Scientist: The target is the phage tail tube protein GTA-gp10 from Hyphomicrobiales.

Its sequence is: MDNALRNEIEITLAGEKRIMRASFSAILAIEKALGKSMTAIINQVAAGDISITDSALIIYHGLVGNKDTRLSFEQVGDAILEAGMGAVSIPVVEFVSRSLNGVTVGKPEGAAAPQ

The starting minibinder is: MSLRRQVREIRRLLRELRAQLADYQAAPGAPGAPQKADILRRFIRFKQRVLARTKVAFPREVRETGYIPAD

Structure prediction before any mutation:
């Protein structure tokens, strides 16, 4: 209960307030969908270099991570277009910044254990 | 969402990002704390730039020109 509030992020989509959850399953799904580590995604978002598609994938999987499956991926995309990327980027930054506690940063991926 | 609401929400986000930054700075021995602090500084700089452009583009022009842009 208590830890859920720290990784829950409010977002307004299609006129309704919804909750995203930065759960392990959500992070895993986002990494698979974007084809990169959460650390790389966080750095990309921090640079302000994120597409509508990447934003939709993050939001969609964040909602599914909170068991909110009422919107399809396409409906999330449509809601982003309606709300505007400027407004939507705020909860996206919130989501990925709160994921920092659960990710490894500061060491090159290949320095300790090359694949 | 109106530009005034967007400004309010960016300011709220900046307060939260700065609070997270302070937590990492207060616990420098935590795993990756300096690197996570650096990432948070980049988020803050990014949103500060967006805030400044939003304020300059709309509310300042209305105040200086006397015209109300359509929104």
């Amino acid at each position: 209960m208590d830890n859920a509030l720290r990784n829950e992020i409010e977002i307004t989509l299609a006129g309704e307030k919804r909750i995203m959850r930065a759960s392990f399953s959500a992070i895993l799904a986002i990494e698979k969908a974007l084809g990169k580590s959460m650390t790389a995604i966080i750095n990309q978002v921090a640079a302000g270099d994120i597409s509508i598609t990447d934003s939709a994938l993050i939001i969609y999987h964040g909602l599914v991570g909170n068991k909110d499956t009422r919107l399809s991926f396409e409906q999330v995309g449509d809601a982003i277009l309606e709300a505007g990327m400027g407004a939507v980027s705020i909860p996206v930054v919130e989501f990925v910044s709160r994921s920092l506690n659960g990710v490894t940063v500061g060491k090159p991926e290949g320095a300790a254990a090359p694949q | 969402m109106s530009l005034r609401r967007q400004v309010r929400e960016i300011r709220r986000l900046l307060r939260e990002l700065r609070a997270q930054l302070a937590d990492y700075q207060a616990a420098p021995g935590a795993p990756g704390a300096p690197q996570k602090a650096d990432i948070l500084r980049r988020f803050i700089r990014f949103k500060q730039r967006v805030l400044a452009r939003t304020k300059v583009a709309f509310p300042r022009e209305v105040r200086e020109t006397g015209y109300i842009p359509a929104d």

Colleague: All the structures and outcomes here are computed predictions about the interface, not measurements.

Scientist: The binder's V50, in helix 2, has no consistent contact with the target. Does V50L sacrifice binding strength?

Colleague: No, predicted strength is about the same. Leucine only grazes the target's G86 and S89, probably too lightly to matter. The starting design remains the reference, the best so far against which each variant is judged.

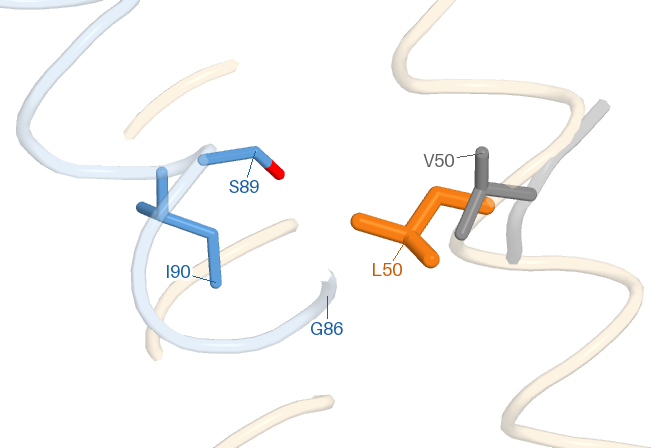
V50L beside target G86, S89 and I90, with the old side chain gray, the new one orange and target residues blue. Only one of the repeated predictions is pictured each time, with dashes for its possible hydrogen bonds; the text counts only contacts that most of the models share.

Scientist: In binder helix 1, L13 rests against target I90, V93 and E94, and Q20 hydrogen-bonds to target S97, while loop residue G32 brushes target V105. What do L13K, Q20K and G32T together do to the interaction?

Colleague: They are predicted to loosen it greatly, and the variant cannot be placed reliably. Putting a charged lysine against hydrophobic I90 and V93 is a plausible cost, but any of the three substitutions could contribute.

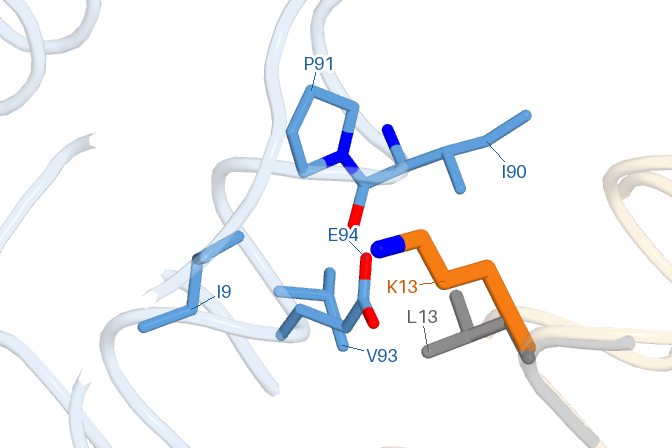
L13K near target I90, V93 and E94, with the variant laid onto the earlier design's pose.

Scientist: Does L13Y alone, replacing that same leucine against target I90, V93 and E94, hurt or help binding?

Colleague: It hurts predicted binding badly, leaving no dependable binding mode. Tyrosine's large ring and polar hydroxyl may both be hard to accommodate there.

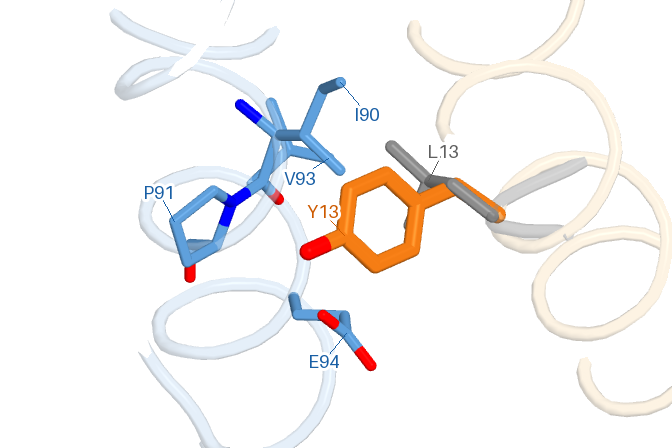
L13Y near target I90, V93 and E94, overlaid on the earlier design's pose.

Scientist: The binder's E9, in helix 1, only skims target I90. Does E9R sacrifice binding strength?

Colleague: Yes, predicted strength falls, and the binder's placement becomes uncertain. The substitution reverses a charge on an already arginine-rich helix, but that faint contact doesn't explain the loss.

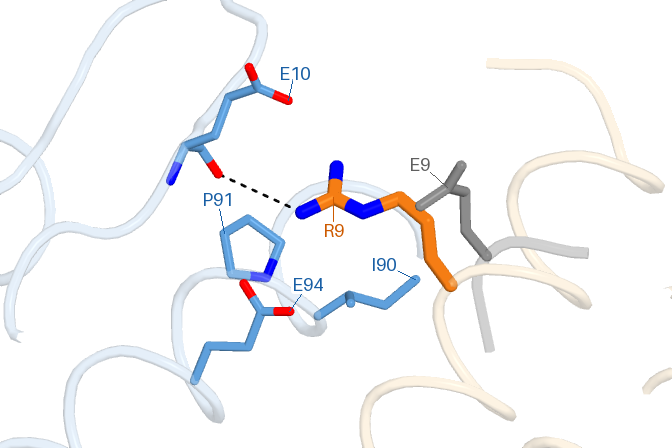
E9R with target E10, I90, P91 and E94.

Scientist: What does L13H do to the interaction, given the binder leucine's contacts with target I90, V93 and E94?

Colleague: It loosens the modelled interaction sharply, and no trustworthy arrangement emerges. Histidine is flat and fairly polar, so it is probably a poor stand-in for a branched hydrocarbon against isoleucine and valine.

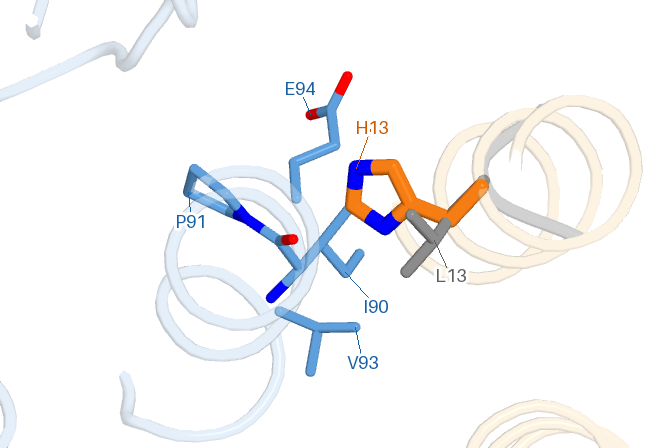
L13H near target I90, V93 and E94, superimposed on the earlier design's pose.

Scientist: In helix 2, the binder's K36 hydrogen-bonds to the target backbone at L100 and V103 and lies against L100 and V105. Does K36Y hurt or help?

Colleague: It hurts a great deal in the prediction, with no clear docking position. Lysine's flexible chain can run along hydrophobic groups while its amine reaches backbone carbonyls, a combination that a rigid tyrosine ring probably cannot reproduce.

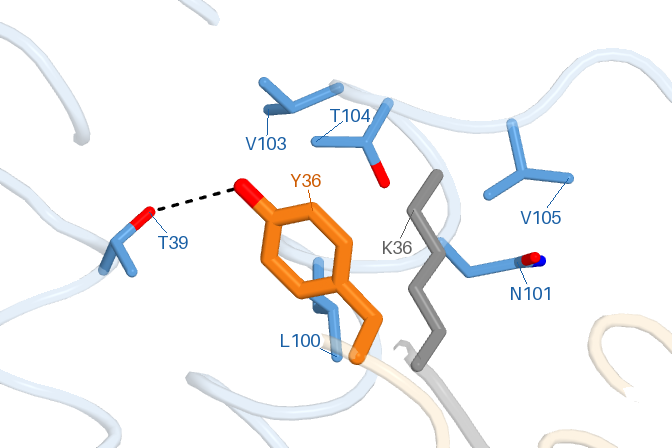
K36Y with target L100, N101, V103 and V105.

Scientist: The binder's L17, in helix 1, touches target V93. Does L17R cost binding strength?

Colleague: Yes, the expected loss is large, and the variant's contacts cannot be read with confidence. Arginine likely brings a charge that needs water or a partner into a spot that favors nonpolar packing.

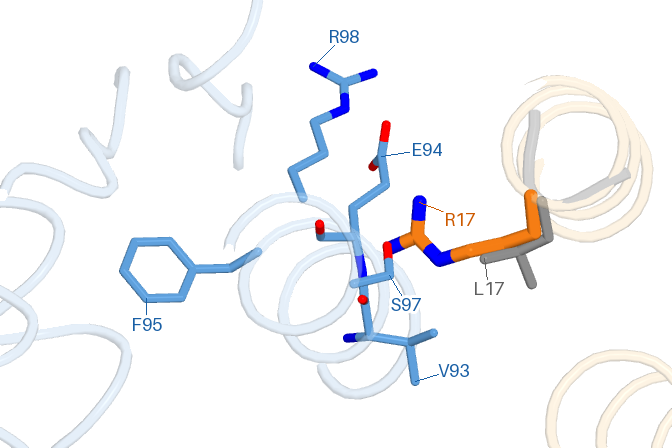
L17R near target V93, E94, S97 and R98, laid onto the earlier design's pose.

Scientist: The binder's L40, in helix 2, sits against target L100. What does L40R do to the interaction?

Colleague: It loosens it severely in the prediction, again without a reliable placement. Trading a leucine-to-leucine contact for a long, charged side chain probably disrupts the hydrophobic packing.

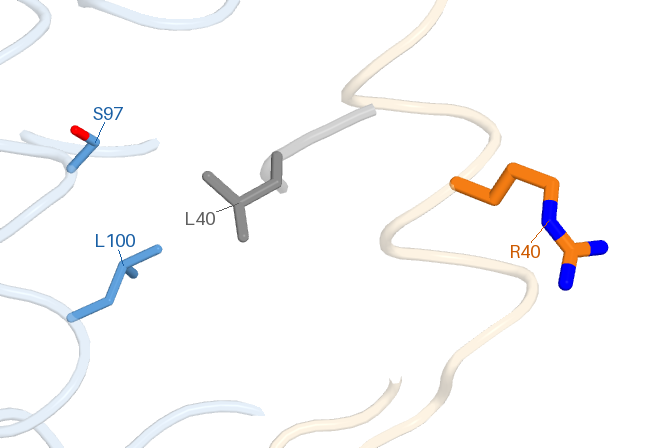
L40R near target S97 and L100, overlaid on the earlier design's pose.

Scientist: L13F puts a nonpolar ring where the binder's leucine meets target I90, V93 and E94. Does it hurt or help?

Colleague: It hurts computed binding heavily, and the bound arrangement is uncertain. Since phenylalanine fares as poorly as tyrosine and histidine, hydrophobicity alone seems insufficient, and leucine's size and shape probably matter. The starting design is still the reference.

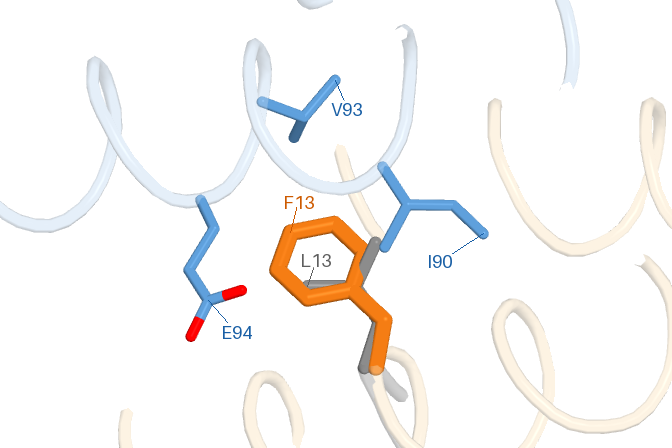
L13F with target I90, V93 and E94.

Scientist: The binder's F43, in helix 2, contacts target I42, V45, A46, V93, V96 and S97. Does F43M sacrifice binding strength?

Colleague: No, predicted strength improves greatly, and this variant becomes the reference. Methionine touches a smaller patch, target A46, V93 and S97, but its neighbors gain contacts: binder I39 meets target N43, and binder F46 meets target I50. A slimmer, flexible side chain may let helix 2 settle more snugly, so it pays to look beyond the substituted residue.

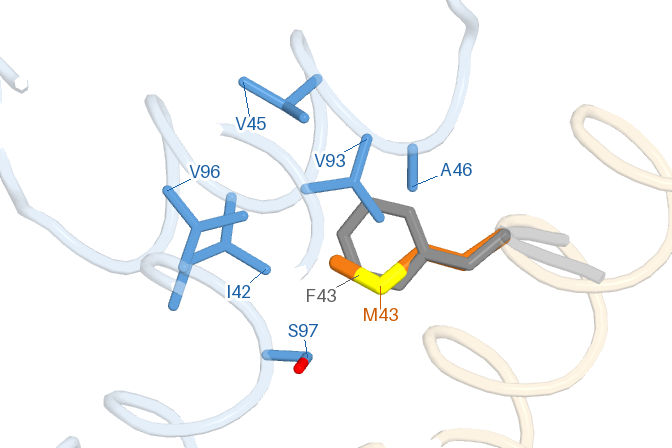
F43M with target I42, V45, A46, V93, V96 and S97.

Scientist: With M43 in place, the binder's adjacent R42 hydrogen-bonds to target N43. What does R42M do to the interaction?

Colleague: The modelled interaction becomes far looser, with no convincing binding mode. Methionine keeps a long side chain but lacks arginine's charge and hydrogen-bond donors, so losing the link to N43 is a likely cause.

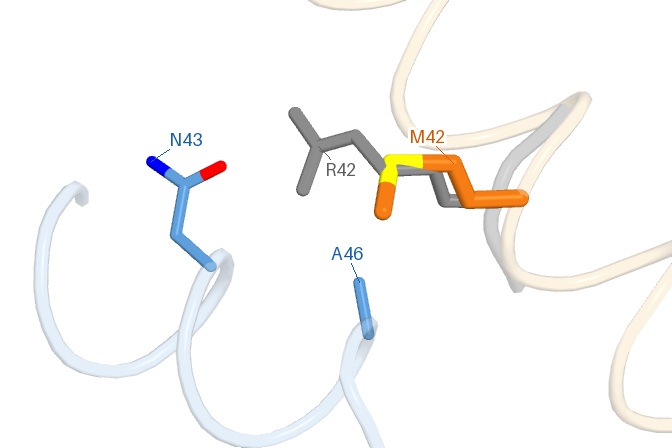
R42M near target N43 and A46, superimposed on the earlier design's pose.

Scientist: The binder's Y24, in helix 1, hydrogen-bonds to the backbone of target N101. Does Y24V hurt or help?

Colleague: It hurts predicted binding badly. Valine makes no lasting contact with the target, and although binder L17 gains contact with target V93, binder F46 loses target I50. The position probably needs tyrosine's reach and hydroxyl, and valine has neither.

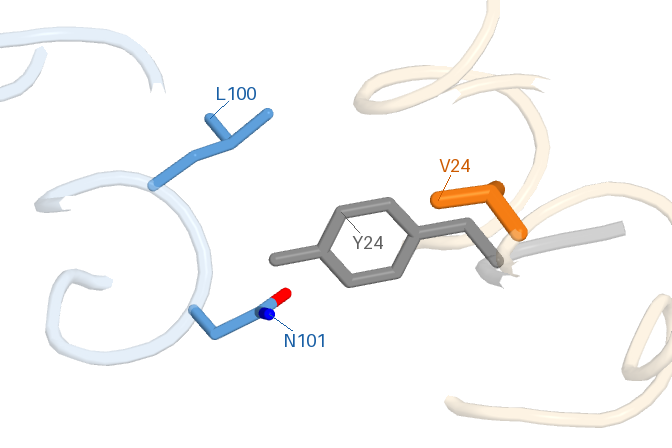
Y24V with target L100 and N101.

Scientist: In the reference, binder E9 leans on target I90, binder E16 forms a salt bridge with target R98, and binder F46, in helix 2, covers target G48 and I50. Do E9Y, E16D and F46M together sacrifice strength?

Colleague: Yes, predicted strength drops, so none is kept. Y9 still touches I90. D16 keeps the bridge to R98 but lies near the target's negative E94, and M46 meets target A46 instead of G48 and I50. Charge repulsion and lost aromatic packing are both plausible costs, though this variant cannot separate them.

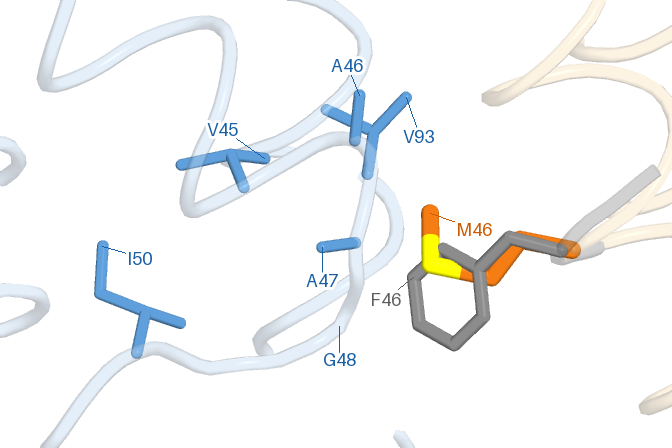
F46M with target A46, G48, I50 and V93.

Scientist: The binder's A19 in helix 1, and R53 and P59 in helix 2, have no persistent target contacts. What do A19R, R53E and P59A do to the interaction?

Colleague: They tighten it in the prediction, and all three join F43M in the reference. The contacts don't explain why: E53 and A59 stay clear of the target, and R19 comes near the target's R6, a like charge. Replacing a proline might steady helix 2, and glutamate might suit this very basic binder, but no single substitution can take the credit.

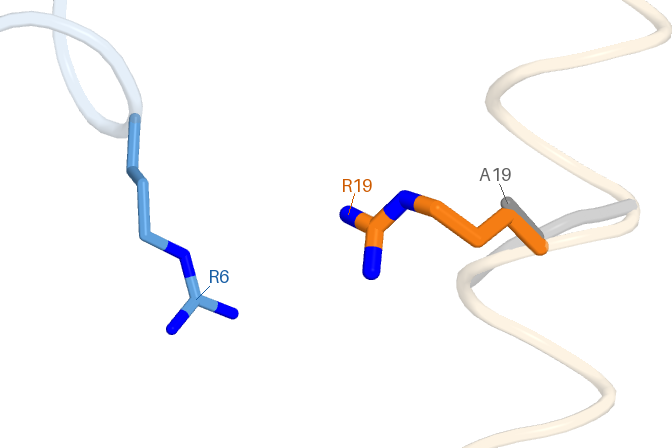
A19R with target R6.

Scientist: Binder E9 still rests on target I90, binder E16 pairs with target R98, and binder R42 hydrogen-bonds to target N43. Do E9N, E16R and R42Q together hurt or help?

Colleague: They hurt modelled binding severely, and the reference stands. N9 only brushes I90. R16 forms a salt bridge with target E94 and a hydrogen bond to target S97, but lies against the positive R98. Q42 touches target A46 and A47 without bonding to N43.

Elsewhere, binder R12 loses its salt bridge to E94, binder Q20 shifts its hydrogen bond to the backbone of S97, and binder R19 is no longer near target R6. The new bonds seem to come at the expense of an existing polar network, though the blame cannot be assigned to one substitution.

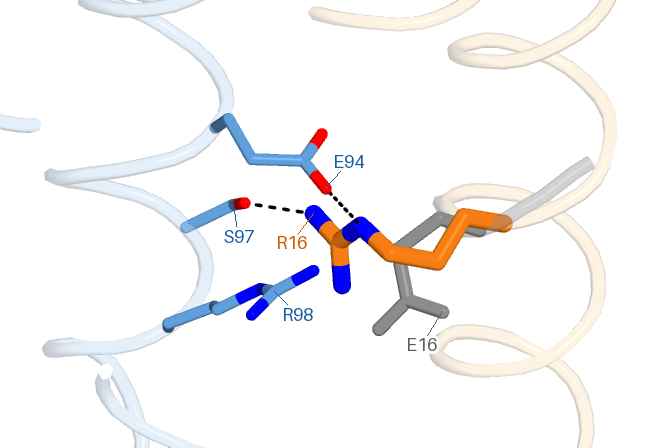
E16R with target E94, S97 and R98.

Scientist: The binder's K47, in helix 2, hydrogen-bonds to target S89 and lies against target V93. Does K47Q sacrifice binding strength?

Colleague: No, predicted strength improves, and K47Q is carried forward. Glutamine keeps both contacts, while binder F46 gains target S89 and binder V50 gains target G86. Binder M1 and Q20 lose their packing against target A87 and S97, respectively. A shorter, neutral side chain may keep the hydrogen bond while avoiding a charge beside V93, letting this stretch of helix sit closer.

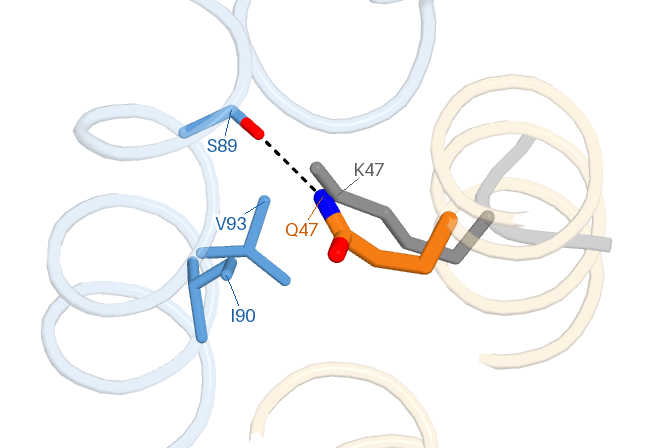
K47Q with target S89, I90 and V93.

Scientist: Which design comes out best overall?

Colleague: The one carrying A19R, F43M, K47Q, R53E and P59A. It is predicted to bind far better than the start, and its interface is modelled with confidence.

Its sequence is: MSLRRQVREIRRLLRELRRQLADYQAAPGAPGAPQKADILRRMIRFQQRVLAETKVAFAREVRETGYIPAD

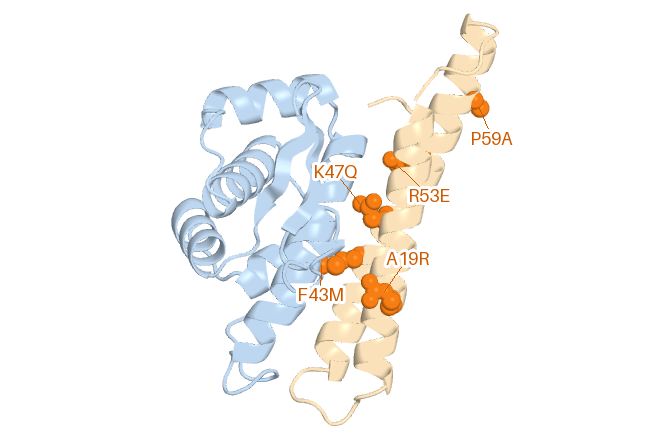
The whole final complex, with the target pale blue, the binder pale orange and side chains that differ from the start as orange spheres.

Scientist: So what does this target want from a binder?

Colleague: The predictions favor two helices presenting well-fitted nonpolar side chains. On the binder, I10, L13 and L17 cover target I90 and V93, while I39 and L40 meet target L100. Binder position 13 does best with leucine, and position 43 prefers flexible methionine to phenylalanine against target A46, V93, V96 and S97. Binder F46 extends the packing to target G48, I50 and S89, although its contribution is never isolated.

Around that core, they favor polar side chains with the reach to hydrogen-bond: binder Y24 to target N101, R42 to target N43, and neutral Q47 to target S89. The best design also keeps Q20 bonded to target S97, and R12 and E16 paired with target E94 and R98. Lysine is preferred to tyrosine at binder position 36, beside target L100.

They argue against rings at binder position 13, arginine at 9, 17 or 40, and removing the hydrogen-bonding groups at 24 or 42. Positions with little target contact are still worth exploring, since the substitutions at 19, 53 and 59 improve predicted binding as a group.